Substitutions in a minibinder against an N-acetyltransferase domain

An arginine on a β-strand marks this site on the target, an N-acetyltransferase domain-containing protein. Nearby lie a glutamate, a group of aromatic side chains and the polar end of a helix.

Target sequence: MNAPERVFRRARAADLPAIVAMLADDDLGAGREDASVPLNPRYVAAFEAIEQDSNQFLAVVEQDSQLVGCLQLSFIPGLSRLGLWRGQIESVRIASAFRGAGLGRAMFEWAIEQCRSQGCGLVQLTTDRARPDARRFYESLGFKASHDGMKLSL

Starting binder, 89 residues: MSELDRILAEAGLSEEARREVMDSYAAVRAMAAAGAPRDDVEYEVRNLAWLMRGFLRREAGYKASVDRLAKSVVKTDINSILDRVEGRQ

Modelled complex:
């Protein structure tokens, strides 16, 4: 066996504490998240909304029965481009102990395949400017930085 | 031919796609019949619905009515199995 075995699956409610811990453990996420115990009810409500939306897929990856990564997929119907469906990859995190072992590439490859299998004609993401080398990594997967991402806080 | 298989065939899914769906469906049915917790079975029903939607979108020119019908057939059948297993307690 030349690579670790990984299991990608849909998140369950029981995964939420570990997912939130990974979101909070990120350099840019520490001030945006609440990793306290008990689990903040806002995360539970968000998970329920995700569960009710057939165009959302909160995913986790396990290695050796440990949750080592997570990501969220959104599936966006479009009228333009002859009804093109788009996949959007967000909130990608890798547990700190498992960074640097090729897991990131595996997670994105899996996510892209899920978008393809669900009939998407393109896949999109945004990357935080404060994360060096992220653009180069995404370009190696075939993404093109052809557009600007614009955000307005409300 | 089962009701689900007929629905999917009429929708235009290939025999290969239908076989994959029906194998997954049989596995979920077996799980329910074996008395697995309802939450675990419902989790797998969602995975099956995901699989069916993917094939419908790629192979059959996706129709929401077909997707809803297929999901309803699966849910009705699985809930019937779950109810029978729970009633034996």
């Amino acid at each position: 066996m030349n690579a670790p075995e990984r299991v990608f699956r849909r998140a369950r409610a029981a995964d939420l504490p570990a997912i939130v811990a990974m979101l909070a453990d990120d350099d840019l996420g520490a001030g945006r998240e609440d990793a306290s115990v008990p689990l903040n009810p806002r995360y539970v409500a968000a998970f329920e909304a995700i569960e009710q939306d057939s165009n959302q897929f909160l995913a986790v990856v396990e290695q050796d029965s440990q949750l080592v990564g997570c990501l969220q997929l959104s599936f966006i119907p479009g009228l333009s481009r002859l009804g093109l469906w788009r996949g959007q990859i967000e909130s990608v995190r890798i547990a700190s102990a498992f960074r640097g072992a090729g897991l990131g590439r595996a997670m994105f490859e899996w996510a892209i395949e899920q978008c393809r299998s669900q009939g998407c004609g393109l896949v999109q993401l945004t990357t935080d400017r404060a994360r060096p080398d992220a653009r180069r990594f995404y370009e190696s997967l075939g993404f093109k930085a052809s557009h600007d991402g614009m955000k307005l806080s409300l | 031919m089962s009701e689900l298989d007929r629905i999917l065939a009429e929708a235009g899914l290939s025999e290969e796609a239908r076989r994959e769906v029906m194998d997954s469906y049989a596995a979920v049915r077996a799980m329910a019949a074996a008395g697995a917790p309802r939450d675990d079975v419902e989790y797998e029903v969602r995975n099956l619905a995901w699989l069916m939607r993917g094939f419908l979108r790629r192979e059959a020119g996706y129709k929401a009515s077909v997707d809803r019908l297929a999901k309803s057939v699966v849910k009705t059948d699985i809930n019937s199995i779950l109810d029978r297993v729970e009633g034996r307690q």

All structures and binding changes here come from a model's predictions, not from measurement. The binder meets the target through its third helix, where every substitution lies unless stated otherwise.

The first candidate combines Arg46Tyr, Asn47Lys and Arg53Leu, and predicted affinity decreases sharply. In the starting design, Arg46 forms a salt bridge with target Glu51, Asn47 hydrogen-bonds to target Arg10, and Arg53 bonds to target Ser54, Asn55 and Gln118. The variant cannot be placed reliably, so its contacts are unknown and no single substitution can be blamed.

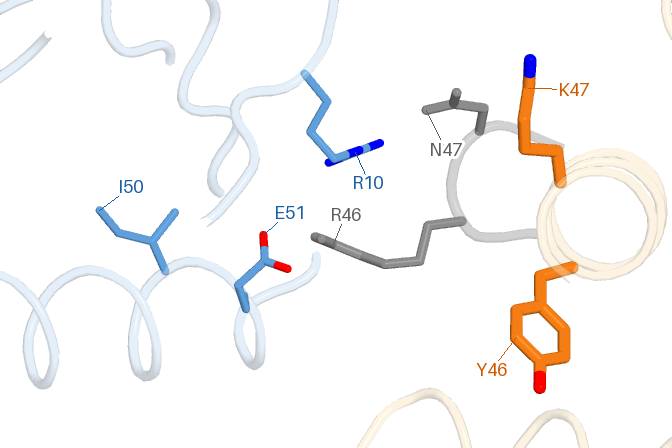
Arg46Tyr and Asn47Lys overlaid on the earlier pose near target Arg10 and Glu51, with old side chains gray, new ones orange and target residues blue. Here and below, any dashes link polar atoms that lie close in one sampled model; the description keeps to bonds found in a majority of the models.

Asn47Gln, Trp50Leu and Arg58Thr together give a large predicted loss. Binder Trp50 originally rests against target Phe57, Phe75 and Gln118, while Arg58 bonds to the backbone of target Ser117. Shorter side chains may fail to reach these partners, although the model finds no dependable arrangement to examine.

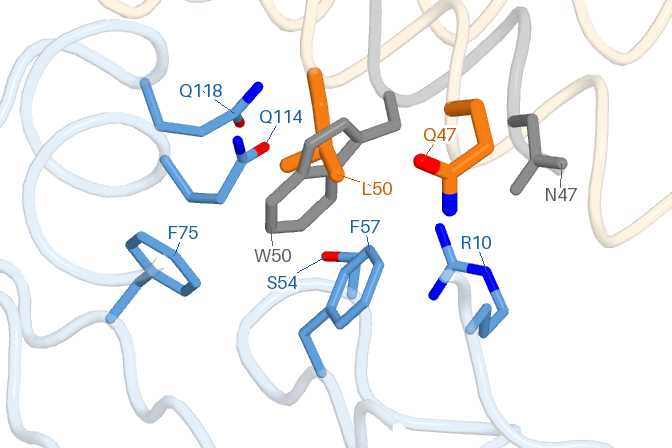
Trp50Leu and Asn47Gln overlaid on the earlier pose near target Arg10, Phe57, Phe75 and Gln118.

A candidate carrying Tyr43Gly, Arg46His and Arg58Tyr underperforms badly in silico. Binder Tyr43 lies against target Arg10 and Arg12 and hydrogen-bonds to the Arg10 backbone. Glycine removes that ring and tends to weaken helices, but two contacting arginines also change, and the docking is too uncertain to interpret.

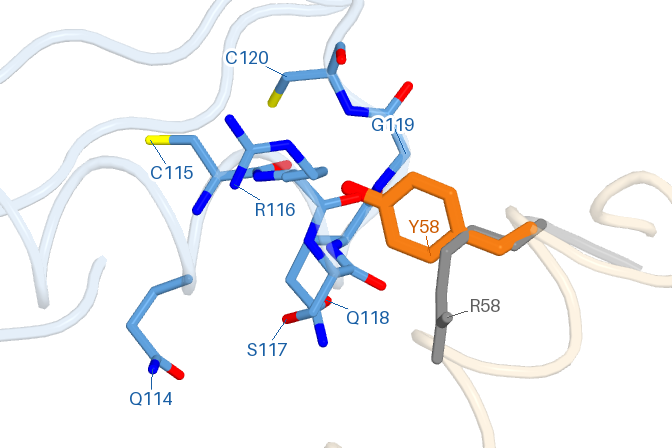
Arg58Tyr overlaid on the earlier pose near target Ser117, Gln118 and Gly119.

With Arg53Glu, predicted affinity decreases. The arginine's hydrogen bonds to target Ser54, Asn55 and Gln118 give way to glancing contact with Ser54 and Gln118, probably because glutamate is shorter and cannot donate such bonds. New contacts from binder Arg57 and Arg58 do not compensate.

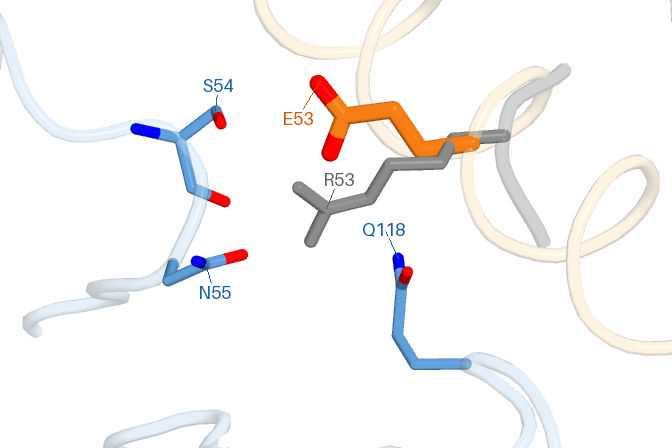
Arg53Glu beside target Ser54, Asn55 and Gln118.

Arg57Glu is computed to be strongly unfavorable. Binder Arg57 lies against target Trp85 and Gln118, and the variant has no trustworthy placement. A long, positive side chain plausibly suits the electron-rich tryptophan ring much better than a carboxylate does.

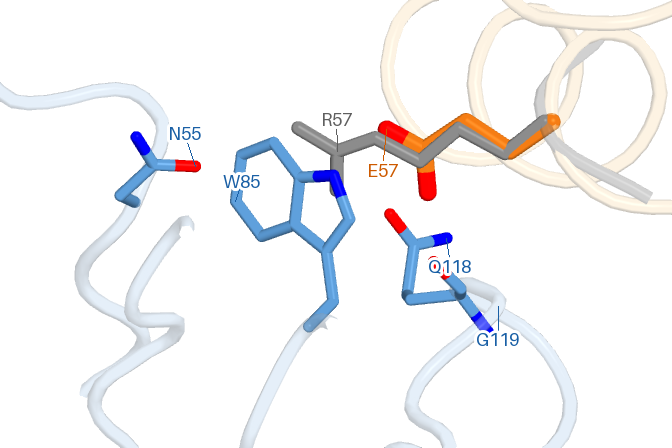
Arg57Glu overlaid on the earlier pose near target Asn55, Trp85 and Gln118.

The combination of Gly54Asn, Arg57Gln and Arg58Val is predicted to destabilize the complex severely. It adds bulk where binder Gly54 skims target Ser117 and Gln118, and removes the arginines facing target Trp85 and Ser117. Either could matter, and the unresolved binding geometry does not distinguish them.

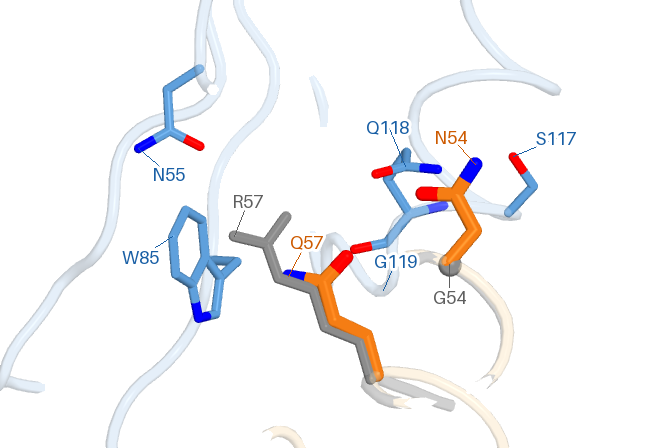
Gly54Asn and Arg57Gln overlaid on the earlier pose near target Trp85, Ser117 and Gln118.

Trp50Phe outperforms the starting design in silico and becomes the best design so far. Phenylalanine keeps the contacts with target Phe57, Phe75 and Gln118, including the backbone hydrogen bond to Gln118. Binder Arg57 gains a bond to Gln118, while Arg53 loses its bonds to that residue and to target Asn55. The smaller ring may fit the aromatic patch more comfortably and let its neighbors rearrange.

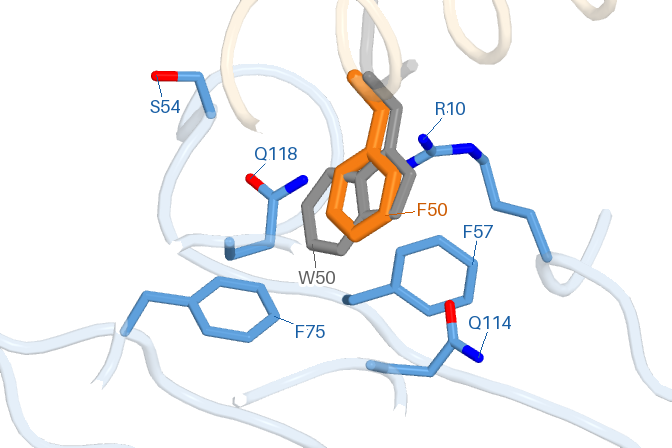
Trp50Phe among target Phe57, Phe75 and Gln118.

Ala9Arg, in the binder's first helix, leaves predicted affinity essentially unchanged. Neither side chain makes lasting contact with the target, which probably explains the tolerance. The substitution is not kept.

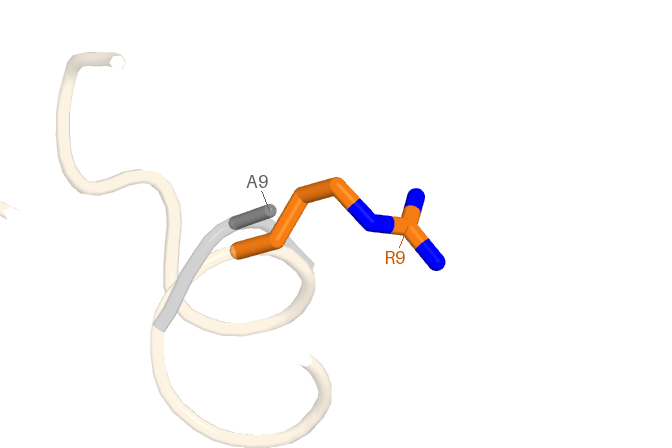
Ala9Arg, with no target residue close enough to draw.

Phe55Met produces a predicted loss against the Trp50Phe design. Both side chains only graze target Ser117, but binder Arg57 loses its hydrogen bond and packing with target Gln118, while Arg53 regains a bond there. The effect seems indirect, perhaps because the phenylalanine helps position the helix.

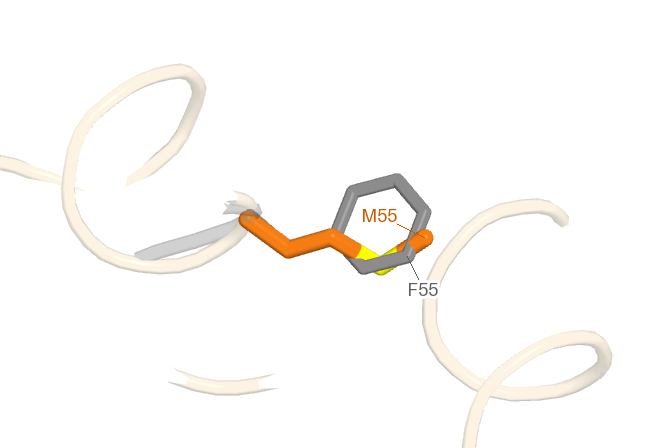
Phe55Met, with no target residue close enough to draw.

For Gly54Pro, predicted affinity falls steeply. Proline presses against target Ser117 and Gln118 more fully than glycine does, yet binder Arg57 loses its bonds to target Asn55 and Gln118, which pass to Arg53. Proline lacks the backbone NH that a helix needs, so distortion or crowding may outweigh the added contact.

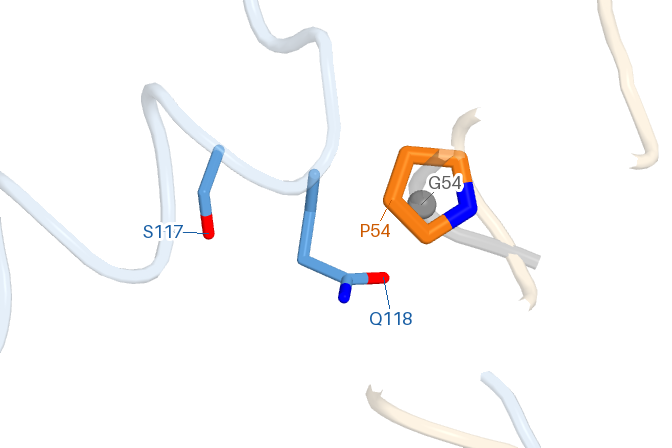
Gly54Pro beside target Ser117 and Gln118.

Tyr43His underperforms in silico. Histidine retains the packing with target Arg10 and Arg12 and the bond to the Arg10 backbone. It even adds a hydrogen bond to Arg12, and the backbone of binder Arg46 gains one to Arg10. These contacts do not explain the loss, though tyrosine's larger ring may be a better surface for the target's arginines.

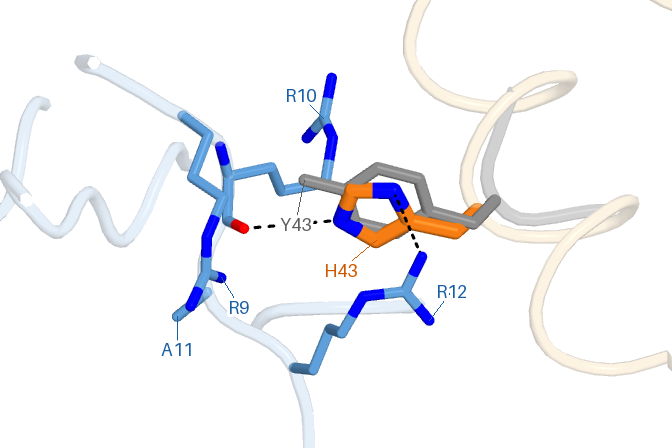
Tyr43His beside target Arg10, Ala11 and Arg12.

Arg46Lys, with Lys71Val and Ile78Val in the fourth helix, gives a predicted gain, and all three are carried forward in the best design so far. In the Trp50Phe design, Arg46 merely lies against target Arg10. Lys46 adds a backbone hydrogen bond to that residue and restores the salt bridge with target Glu51. Positions 71 and 78 make no persistent target contact before or after, and this candidate cannot apportion the gain.

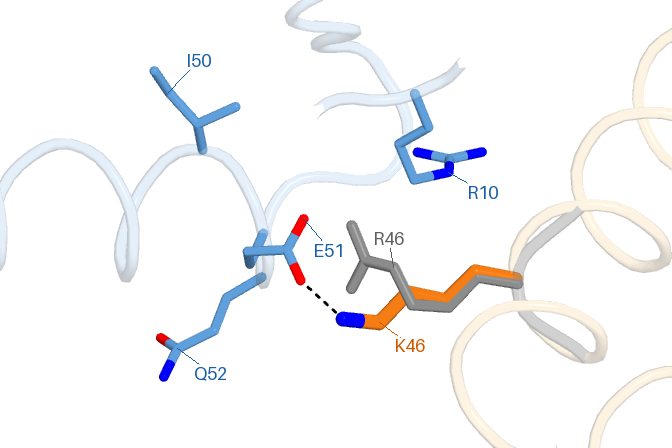
Arg46Lys beside target Arg10 and Glu51.

Tyr43Glu, Arg53Ser and Arg57His are together computed to be highly unfavorable. They replace the ring against target Arg10 and Arg12, the side chain resting on target Ser54, and the arginine spanning target Asn55, Trp85 and Gln118. No credible complex emerges, possibly because both ends of the interface are disturbed at once.

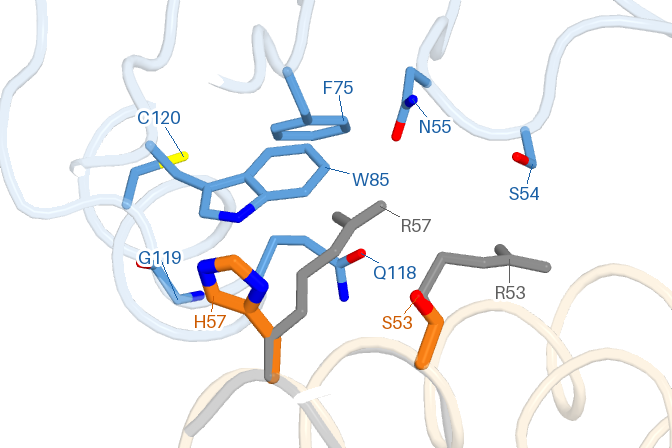
Arg57His and Arg53Ser overlaid on the earlier pose near target Ser54, Asn55, Trp85 and Gln118.

Lys46Tyr brings a large predicted loss. Tyrosine still touches target Arg10, but the salt bridge with target Glu51 disappears, and a backbone bond to Arg10 now comes from binder Tyr43 instead. Farther along, binder Arg58 loses its bond to the backbone of target Ser117. A rigid, neutral ring appears a poor replacement for a flexible, positive side chain here.

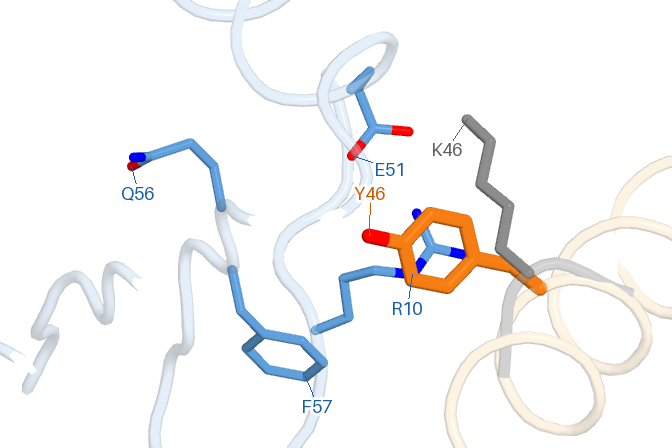
Lys46Tyr beside target Arg10 and Glu51.

Lys46Arg has no appreciable effect on predicted affinity, and lysine is retained. Arginine makes the same contacts with target Arg10 and Glu51, so either positive residue appears to serve. This suggests that the earlier gain does not depend on lysine itself and may owe something to the valines, although their contacts offer no explanation.

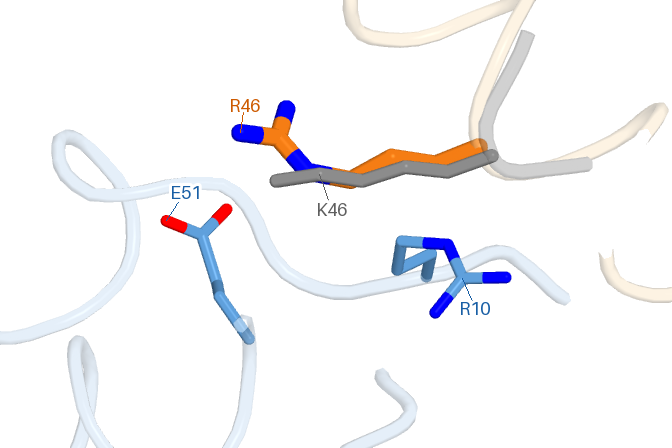
Lys46Arg beside target Arg10 and Glu51.

The best design overall carries Trp50Phe, Arg46Lys, Lys71Val and Ile78Val. Its predicted affinity is far higher than that of the starting design, and its interface is modelled with confidence.

Final binder: MSELDRILAEAGLSEEARREVMDSYAAVRAMAAAGAPRDDVEYEVKNLAFLMRGFLRREAGYKASVDRLAVSVVKTDVNSILDRVEGRQ

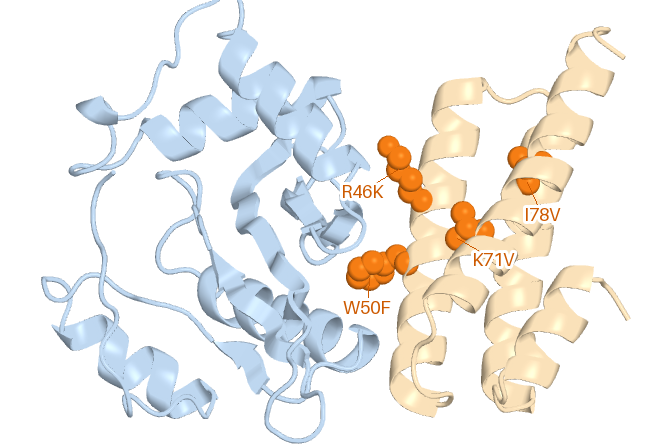
The final complex, with the target pale blue, the binder pale orange and side chains that differ from the start as orange spheres.

For this target, the predictions favor a helix with an aromatic residue at position 50, phenylalanine over tryptophan, against target Phe57 and Phe75. At one end, they favor tyrosine at 43 against target Arg10 and Arg12, and lysine or arginine at 46 facing target Glu51. Binder Asp40 pairs with target Arg12 and Asn47 bonds to target Arg10, though neither is tested alone. At the other end, the modelled interface relies on binder Arg57 across target Asn55, Trp85 and Gln118, flanked by Arg53 at target Ser54 and by Arg58, also untested alone, at target Ser117.

The predictions also favor keeping the binder's Gly54 and Phe55 despite their marginal contact. They disfavor glutamate at 53 or 57, tyrosine at 46, histidine at 43, proline at 54, methionine at 55, and replacing several contacting side chains at once.